Reading a binder's interface, one step at a time: a minibinder against CbiX

The target is the cobalamin biosynthesis protein CbiX from Tessaracoccus, part of the pathway that makes vitamin B12. The binder is a small helical protein of 86 residues.

Target sequence: MPDIVLIAPGSPDPRHRDGVERLVDAVRDRVRSGRGVGACYLGHHGPTPSELSAELGRAAVAIPLLLDPRDRHASALPGAARELAAAGADVQLRPTLGPDPRLFDACEELLAAAGIVPDPATAVVLVGPGGGRDLASVEEPATAHRLGWGPWALAAVDGAEPLEAVVAHVRGLADRVVGVSFVVSEDRDHDRMAARCDALDIPMVAGGLSQTGALADLVIARAAQDARLSA
Starting binder sequence: MEVFDEEEERAFLRAFARALRRSRGLSPGVRAALQYILANFPAEEFLEMIEEFREDFPPEEQRRLDRWADIVREIFRELRRRRRRR

Predicted complex (target, then binder):
Amino acid sequence: MPDIVLIAPGSPDPRHRDGVERLVDAVRDRVRSGRGVGACYLGHHGPTPSELSAELGRAAVAIPLLLDPRDRHASALPGAARELAAAGADVQLRPTLGPDPRLFDACEELLAAAGIVPDPATAVVLVGPGGGRDLASVEEPATAHRLGWGPWALAAVDGAEPLEAVVAHVRGLADRVVGVSFVVSEDRDHDRMAARCDALDIPMVAGGLSQTGALADLVIARAAQDARLSA
Amino acid sequence: MEVFDEEEERAFLRAFARALRRSRGLSPGVRAALQYILANFPAEEFLEMIEEFREDFPPEEQRRLDRWADIVREIFRELRRRRRRR
């Protein structure tokens, strides 16, 4: 009986569901015994929010697996919360996973898993699919200039000028540029991101943030969060 | 739209959260939209976001969201009064 619900976009690409389920498992491993964790999907496949509602108890927190509050899927979240509550559960919608500096911790995990260690001569480009994150939040001093690294910058592949422009910019600032996947879970967008990085002659570390302990920890932090301002 | 300093931003968000907490009879969908906006957006974007979510609701709930836009405007007016007193 879930009392922590992850709301994912869904995808016809099975890697998406696989990544979300990996994240569900990681969150389950970190929460107290007796807390249930489940996922539902806004489209493409189930369980839908309506289908999952029958499995909820009296209360649940719902955490959108979106890195940007203006993601194209955000308009469906109020409807999903309504559907999750259809059997009478008190459903509380939590903030999106981003913007948040802990997403950079998750990206460092992906880099480390690929054998890429901090180096002041290495710039890191966070490669997202499109409609990307506010670049200002990426450039915040503590996050954008993480200890031991060159500059970190956010880029997106849809709207091609931003990715190519970001890479050109950081090449002026560092000896080496490495891309890292900035998606919750792999799917066809990841393949497009990798192809675009290859065309720019930069390596991109594959994967999704769902593979990281840092993202699981962030989900747990969102589940514990009452509201942006306690009242 | 109104530009707020950090103190005004916090005051706006507190006032909006208080209004939401005290509200009764809000449908789960409308409550979720307002909670999402409160959680994720700066104060100056609240009216825009209410209007964007409005399109996805049936007419009865659209009218409820319209009343919440009025609440946002009222909080803005109160903050302008406080600014003048400083």
């Amino acid at each position: 009986m879930p009392d922590i619900v992850l709301i994912a976009p869904g995808s016809p690409d099975p890697r998406h569901r696989d990544g979300v389920e990996r994240l569900v498992d990681a969150v389950r491993d970190r929460v107290r015994s007796g807390r249930g964790v489940g996922a539902c999907y806004l489209g493409h496949h189930g369980p839908t929010p309506s289908e999952l509602s029958a499995e909820l108890g009296r209360a649940a927190v719902a955490i959108p697996l979106l890195l940007d509050p203006r993601d194209r899927h955000a308009s469906a979240l109020p409807g999903a919360a309504r559907e999750l509550a259809a059997a009478g559960a008190d459903v509380q919608l939590r903030p999106t996973l981003g913007p948040d500096p802990r997403l950079f911790d998750a990206c460092e995990e992906l880099l480390a898993a690929a054998g890429i260690v901090p180096d002041p001569a290495t710039a890191v480009v966070l490669v997202g699919p499109g409609g990307g994150r506010d670049l200002a939040s990426v450039e915040e001093p503590a996050t954008a200039h993480r200890l031991g690294w060159g500059p970190w910058a956010l880029a997106a592949v849809d709207g091609a000028e931003p990715l190519e422009a970001v890479v050109a910019h950081v090449r002026g600032l560092a000896d080496r540029v490495v891309g890292v996947s900035f998606v919750v879970s792999e799917d066809r967008d990841h393949d497009r991101m990798a192809a675009r990085c290859d065309a720019l002659d930069i390596p991109m570390v594959a994967g999704g943030l769902s593979q990281t302990g840092a993202l699981a920890d962030l989900v747990i932090a969102r589940a514990a969060q009452d509201a942006r301002l306690s009242a | 739209m109104e530009v707020f300093d950090e103190e005004e931003e916090r005051a706006f968000l507190r006032a909006f959260a208080r209004a939401l907490r005290r509200s009764r009879g809000l449908s789960p969908g409308v409550r979720a939209a307002l909670q999402y906006i409160l959680a994720n957006f700066p104060a100056e974007e609240f009216l825009e976001m209410i209007e964007e979510f409005r399109e996805d609701f049936p007419p009865e709930e659209q009218r409820r969201l319209d009343r919440w836009a009025d609440i946002v405007r009222e909080i803005f007016r109160e903050l302008r009064r406080r600014r003048r007193r400083r």

The binder sits against a patch of the target built from a helix (Ala74 to Ala85), strand residues such as Gln92 and Leu93, and loops that include Pro69, Arg70, Pro95 and Thr96. The target's Arg228 and Leu229 lie at one edge. In the starting design, the binder's helix 2 supplies much of the contact, with Tyr36 and Asn40 on the target's loops and Ala32 and Ala33 on its Pro78. Helix 3 adds three glutamates facing the target's Arg70, and Phe53 on Ser75 and Pro78.

Everything below, poses and verdicts alike, is a structure model's opinion of the interface; nothing here was measured at the bench. Each step makes three substitutions at once in the incumbent, the best design so far, and a step that is predicted to do better becomes the new incumbent.

Q: Start with A17G in helix 1, plus P28A and A39G in helix 2. Do these substitutions leave binding intact?

A: Yes, and they are predicted to improve it by a wide margin, so all three are carried forward. Position 17 has no steady contact before or after, and residue 28 only grazes the target's Arg82 and Ala85 in both versions. Ala39 packs against the target's Pro95, while Gly39 touches it lightly. Elsewhere, Arg31 gains a salt bridge with the target's Asp90, and Gln35 gains a hydrogen bond to the backbone of Leu93. One possible reason is that less bulk at position 39 lets helix 2 settle better, but the step cannot separate the three.

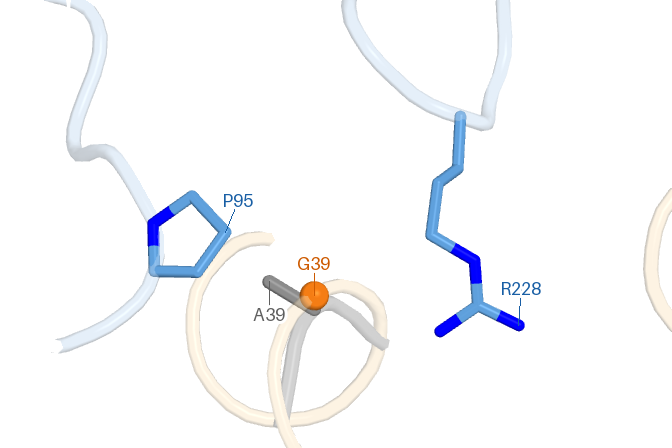
Close-up of A39G with the target's Pro95 and Arg228, showing the old side chain in gray, the new one in orange and the target's residues in blue. Here and below, any dashes link polar atoms that lie close in one sampled model; the text counts only contacts that most of the models share.

Q: Consider F16Y in helix 1, N40D in helix 2 and D56E in helix 3. Do they raise, lower, or preserve binding to the target?

A: They lower it, and the predicted drop is large; the incumbent stays. In the incumbent, Phe16 packs on the target's Leu229, Asn40 hydrogen-bonds to Thr96 and lies against Pro69 and Pro95, and Asp56 hydrogen-bonds to Ser75. The variant has no pose reliable enough to show what replaces these contacts. N40D trades a neutral amide for a negative charge, which may not suit this spot, though any of the three could be at fault.

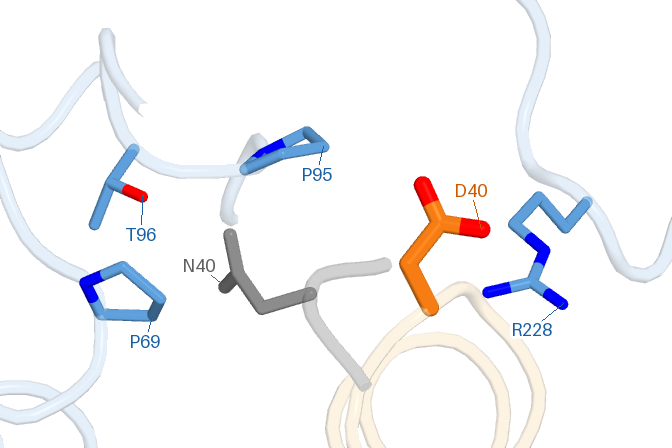
Close-up of N40D, laid onto the earlier design's pose, with the target's Pro69, Pro95, Thr96 and Arg228.

Q: Next come L13H in helix 1, S23A in the loop after it, and D56G in helix 3. Will they let the binder engage the target more strongly?

A: Yes, more strongly, by a plain margin in the prediction, and the three join the incumbent. The contacts don't explain why. Leu13 gives up its packing on the target's Arg228, Asp56 gives up its hydrogen bond to Ser75, and Ala32 no longer packs on Pro78. Position 23 has no steady contact either way. The gain may come from somewhere other than direct contact, and it belongs to the trio as a whole.

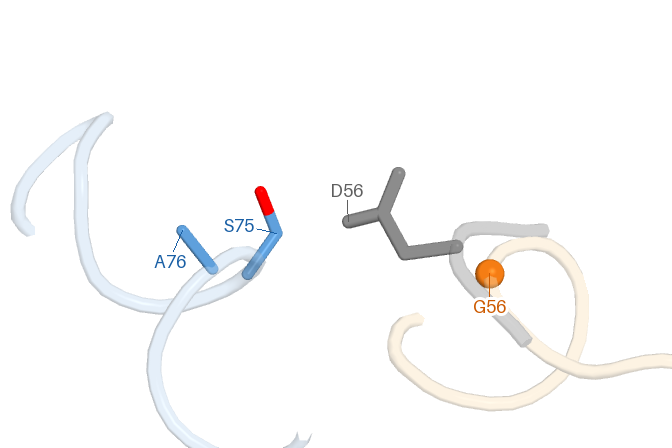
Close-up of D56G with the target's Ser75 and Ala76.

Q: Now R21N near the end of helix 1, G39P in helix 2 and F41Y in the loop that follows. Do they impair binding of this binder to the target?

A: Yes, binding is predicted to be badly impaired, and the incumbent is kept. Arg21 hydrogen-bonds to the backbone of the target's Leu229 and Ala231, Gly39 brushes Pro95, and Phe41 packs on Pro69 and Arg70. None of these can be traced in the variant, whose modelled placement is unreliable. Proline tends to disrupt a helix, so G39P is a plausible culprit, but the shorter side chain at 21 could matter too.

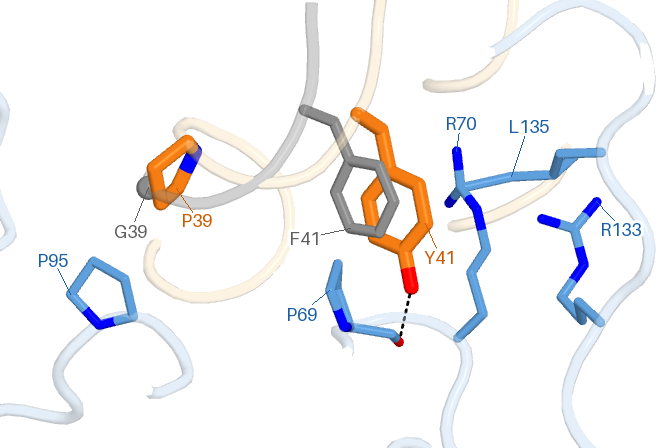
Close-up of F41Y and G39P with the target's Pro69, Arg70, Pro95, Arg133 and Leu135.

Q: Do G29M and N40D in helix 2, together with E48Y in helix 3, leave binding intact?

A: No, they are predicted to impair it severely, so the incumbent is unchanged. Gly29 only grazes the target's Pro78 and Arg82, but Asn40 holds Thr96 by hydrogen bonds and Glu48 forms a salt bridge with Arg70. The model cannot place the variant with confidence. E48Y removes a negative charge that faces a positive one, a likely cost, while N40D brings its own change of charge.

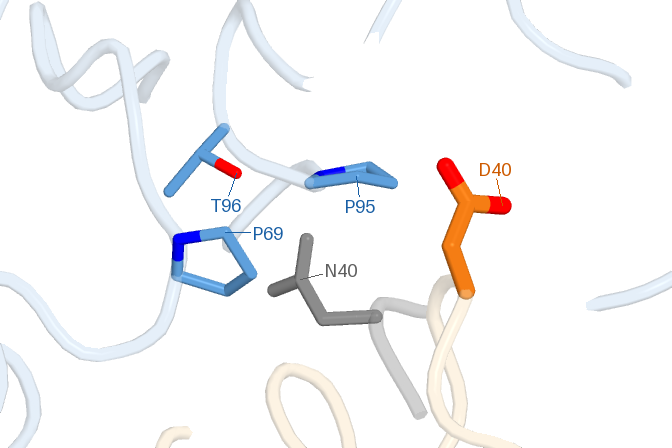
Close-up of N40D, laid onto the earlier design's pose, with the target's Pro69, Pro95 and Thr96.

Q: Consider G17R in helix 1 with A33V and G39A in helix 2. Do they raise, lower, or preserve binding to the target?

A: They lower it, again by a large predicted margin, and none is kept. Gly17 has no steady contact with the target, Ala33 packs on Pro78, and Gly39 lightly touches Pro95. The variant's pose is too uncertain to read. All three substitutions add bulk, which may crowd a close fit, but which one matters is unresolved. G39A restores the residue found in the starting design.

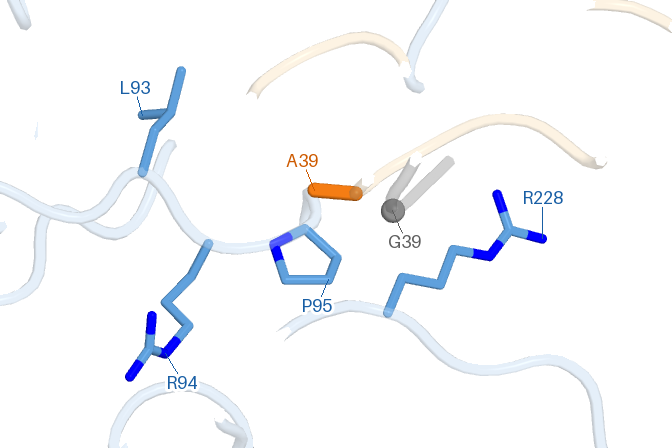
Close-up of G39A with the target's Leu93, Arg94, Pro95 and Arg228.

Q: Will Y36F in helix 2, F41A in the next loop and F53Y in helix 3 let the binder engage the target more strongly?

A: No, far less strongly, according to the prediction, and the incumbent holds. Tyr36 hydrogen-bonds to the backbone of the target's Pro69 and packs on Ala74, Leu77, Leu93 and Thr96. Phe41 covers Pro69 and Arg70, and Phe53 rests on Ala74, Ser75 and Pro78. No trustworthy pose shows what survives. Phenylalanine at 36 lacks the hydroxyl needed for that hydrogen bond, and alanine at 41 has little surface to pack, so either loss could contribute.

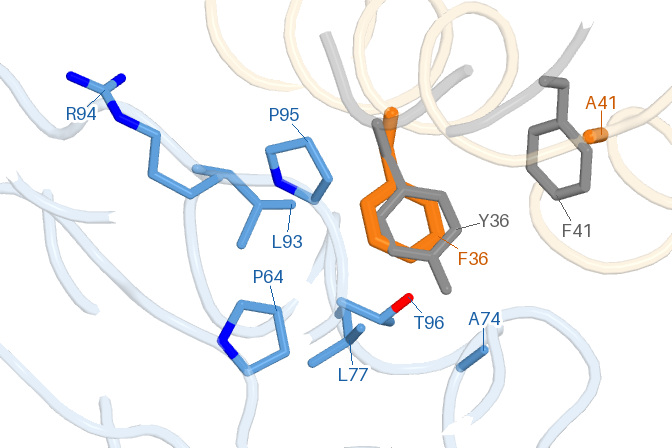
Close-up of Y36F and F41A with the target's Pro64, Ala74, Leu77, Leu93, Arg94, Pro95 and Thr96.

Q: Take R21W in helix 1 with E45T and E48F in helix 3. Do they impair binding of this binder to the target?

A: Yes, and the predicted loss is large; the incumbent remains. Here the contacts can be compared. Arg21 loses its hydrogen bonds to the backbone of the target's Leu229 and Ala231, and Glu45 and Glu48 lose their salt bridges with Arg70. The new Trp21, Thr45 and Phe48 make no steady contact in their place. Removing both negative charges opposite Arg70 probably hurts, although the loss of Arg21 is mixed in.

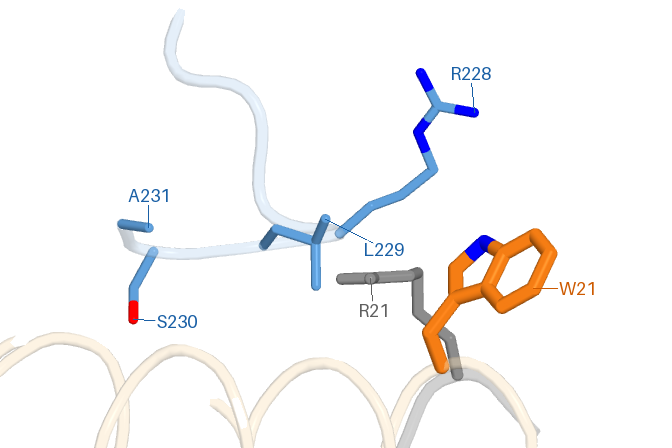
Close-up of R21W with the target's Arg228, Leu229, Ser230 and Ala231.

Q: Do Y36W in helix 2, F41Y in the loop after it and R64E in helix 4 leave binding intact?

A: No, the prediction has them impairing it heavily, and the design is dropped. Tyr36 and Phe41 both lie on the target's Pro69, with Tyr36 also reaching Leu77 and Leu93; Arg64 has no steady contact with the target. The variant cannot be positioned reliably. Tryptophan keeps the aromatic character at 36 but is larger, so a size mismatch is one possible reason.

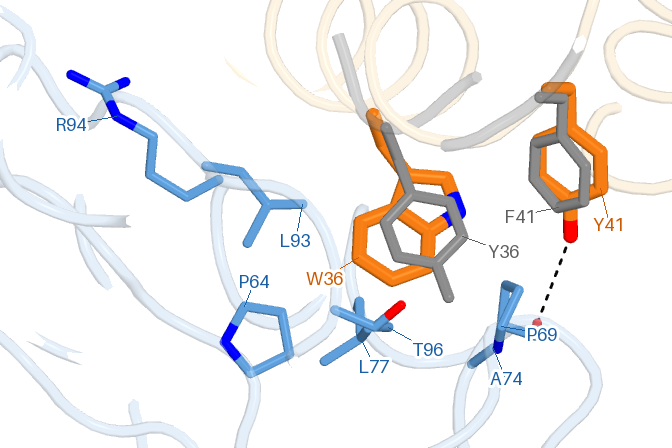
Close-up of Y36W and F41Y with the target's Pro64, Pro69, Ala74, Leu77, Leu93, Arg94 and Thr96.

Q: Consider Q35E and Y36W in helix 2 with L47R in helix 3. Do they raise, lower, or preserve binding to the target?

A: They lower it by a wide predicted margin, leaving the incumbent in place. Gln35 hydrogen-bonds to the target's Gln92 and to the backbone of Leu93, right beside Tyr36's contacts. Leu47 has no steady contact with the target. With no dependable pose, the fate of those bonds is unknown. Q35E puts a charge where a neutral amide sat, which may be unwelcome, but Y36W and L47R are equally open to suspicion.

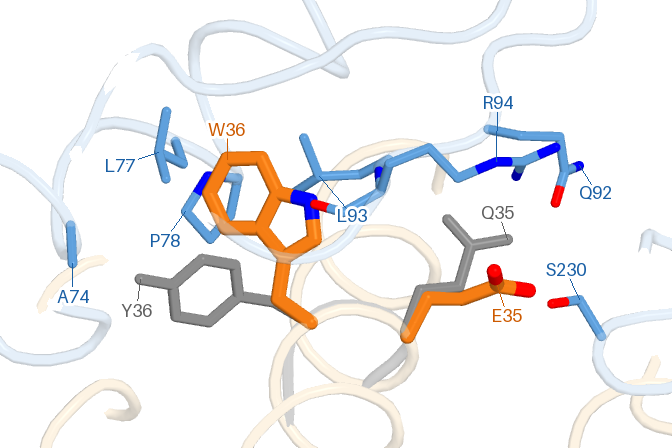
Close-up of Y36W and Q35E, laid onto the earlier design's pose, with the target's Ala74, Leu77, Pro78, Gln92, Leu93, Arg94 and Ser230.

Q: Will Q35I and N40D in helix 2, along with F53H in helix 3, let the binder engage the target more strongly?

A: No, much less strongly in the model's view, so nothing changes in the incumbent. Gln35 bonds to the target's Gln92 and Leu93, Asn40 to Thr96, and Phe53 packs on Ala74, Ser75 and Pro78. The variant's contacts cannot be read with any confidence. Isoleucine has no polar group with which to replace glutamine's hydrogen bonds, a probable loss among three candidates.

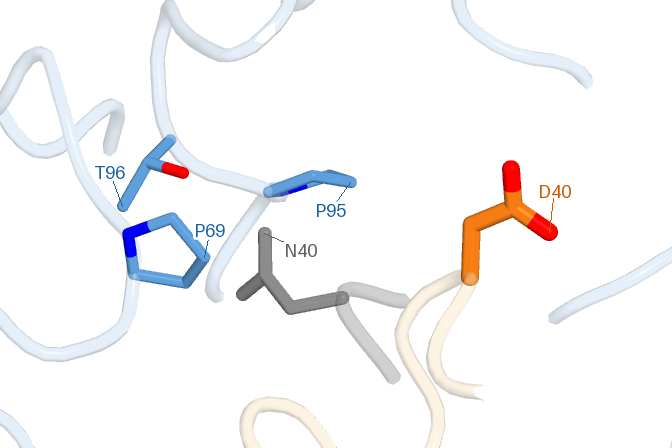
Close-up of N40D, laid onto the earlier design's pose, with the target's Pro69, Pro95 and Thr96.

Q: Three substitutions now fall in helix 2: A33I, Q35W and N40F. Do they impair binding of this binder to the target?

A: Yes, binding is predicted to suffer greatly, and the incumbent carries on. Ala33 sits on the target's Pro78, Gln35 bonds to Gln92 and Leu93, and Asn40 bonds to Thr96. The model finds no convincing arrangement for the variant. All three side chains become larger, and the two polar ones lose their amides, so both crowding and lost hydrogen bonds are reasonable suspects.

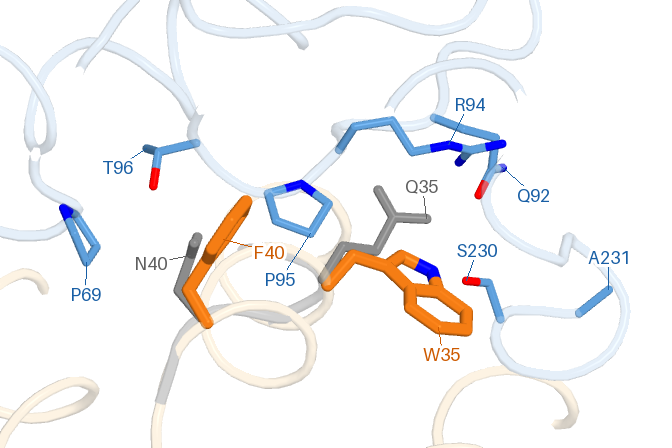
Close-up of N40F and Q35W, laid onto the earlier design's pose, with the target's Pro69, Gln92, Arg94, Pro95, Thr96, Ser230 and Ala231.

Q: Do Q35H, Y36H and G39R, all in helix 2, leave binding intact?

A: No, they impair it, with a large predicted drop, and none is adopted. Gln35 and Tyr36 together reach the target's Gln92, Leu93, Pro69 and Leu77, while Gly39 just touches Pro95. The variant's pose is not dependable. Arginine is far bulkier than glycine and carries a charge, which may be hard to fit beside Pro95, but the two histidines may be just as costly.

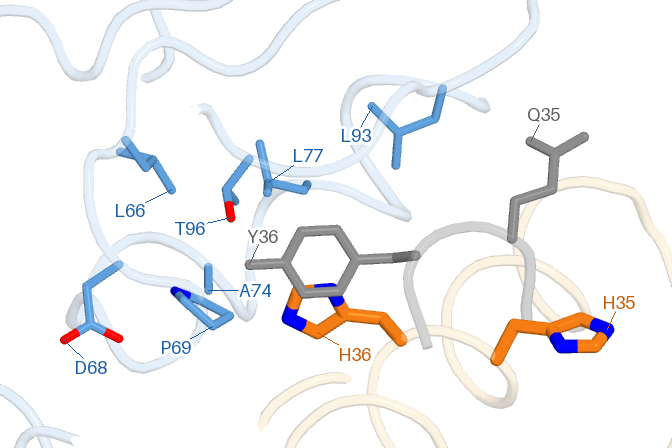
Close-up of Y36H and Q35H with the target's Leu66, Asp68, Pro69, Ala74, Leu77, Leu93 and Thr96.

Q: Consider A32E and Y36G in helix 2 with F53M in helix 3. Do they raise, lower, or preserve binding to the target?

A: They lower it, and far, by the model's reckoning; the incumbent survives. Ala32 packs on the target's Leu93, Tyr36 spans Pro69 to Thr96, and Phe53 lies on Ala74, Ser75 and Pro78. What becomes of them is unclear without a solid pose. Glycine has no side chain to make any of Tyr36's contacts, the likeliest loss here, though not an isolated one.

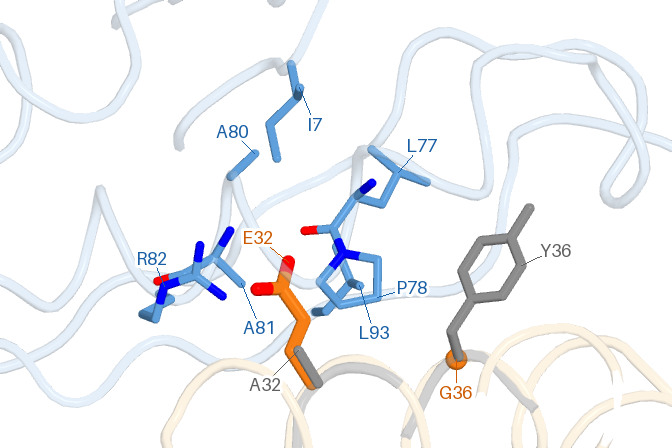
Close-up of Y36G and A32E, laid onto the earlier design's pose, with the target's Ile7, Leu77, Pro78, Ala80, Ala81, Arg82 and Leu93.

Q: Will A32R and Y36L in helix 2, with F57L in the loop after helix 3, let the binder engage the target more strongly?

A: No, the prediction is for much weaker engagement, and the incumbent is retained. Ala32 packs on the target's Leu93, Tyr36 bonds to Pro69's backbone, and Phe57 packs on Pro78. The variant settles into no reliable pose. Leucine is greasy but has neither a ring nor a hydroxyl, so it may be a poor stand-in for Tyr36; A32R also sets a charge near a greasy residue.

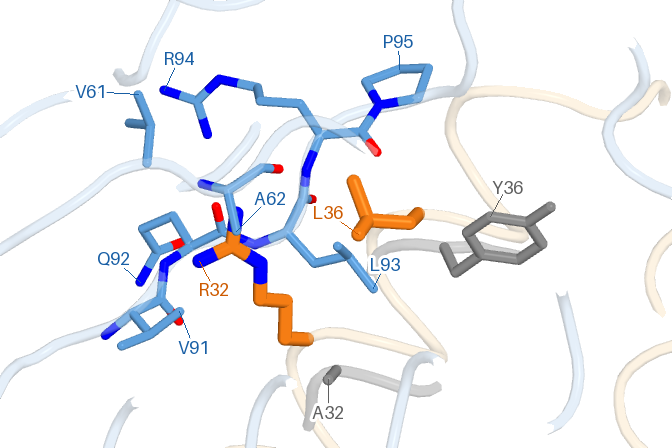
Close-up of Y36L and A32R, laid onto the earlier design's pose, with the target's Val61, Ala62, Val91, Gln92, Leu93, Arg94 and Pro95.

Q: Take A33R in helix 2, E45F in helix 3 and F57K in the loop beyond. Do they impair binding of this binder to the target?

A: Yes, severely, if the prediction holds, and the incumbent is left as it was. Ala33 and Phe57 both pack on the target's Pro78, and Glu45 pairs with Arg70. The new contacts can't be judged from so uncertain a model. The trio swaps two nonpolar side chains for positive charges and removes a negative one opposite Arg70, so a charge mismatch is a fair guess.

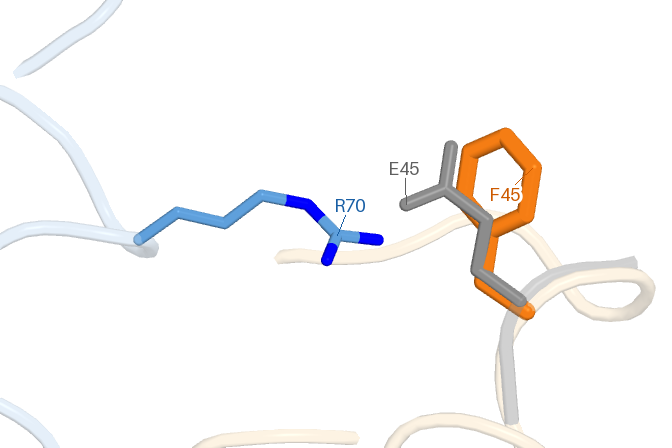
Close-up of E45F, laid onto the earlier design's pose, with the target's Arg70.

The overall best is therefore the design that combines A17G, P28A and A39G with L13H, S23A and D56G. It is predicted to bind far better than the starting design, through an interface modelled with confidence.

Final binder sequence: MEVFDEEEERAFHRAFGRALRRARGLSAGVRAALQYILGNFPAEEFLEMIEEFREGFPPEEQRRLDRWADIVREIFRELRRRRRRR

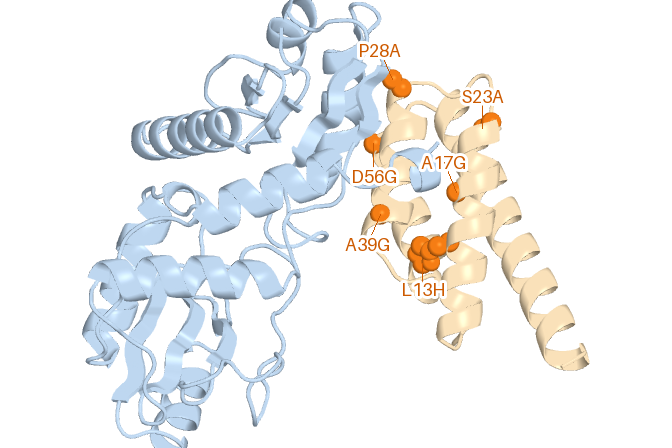
The whole final complex, with the target in pale blue, the binder in pale orange and the side chains that differ from the start as orange spheres.

What does this target want from a binder? No substitution was tested alone, so these are leanings that the predictions favor, not rules. Helix 2 carries the center of the interface. Keep a tyrosine at 36, where phenylalanine, tryptophan, histidine, leucine and glycine all appear in losing sets. Keep neutral amides at 35 and 40 to hydrogen-bond with the target's Gln92, Leu93 and Thr96. Keep residues small at 32, 33 and 39: alanine at the first two and, more tentatively, glycine at the third.

Around that center, the predictions favor negative charge at 45 and 48 to pair with the target's Arg70, arginine at 21 for the backbone of Leu229 and Ala231, and phenylalanine at 41, 53 and 57 to cover Pro69, Arg70, Ala74 and Pro78. Avoid added bulk or charge against Pro78, Leu93 and Pro95, and avoid proline within helix 2. Finally, contacts are not the whole story: the changes at 13 and 56 gave some up within a set that was still predicted to bind better.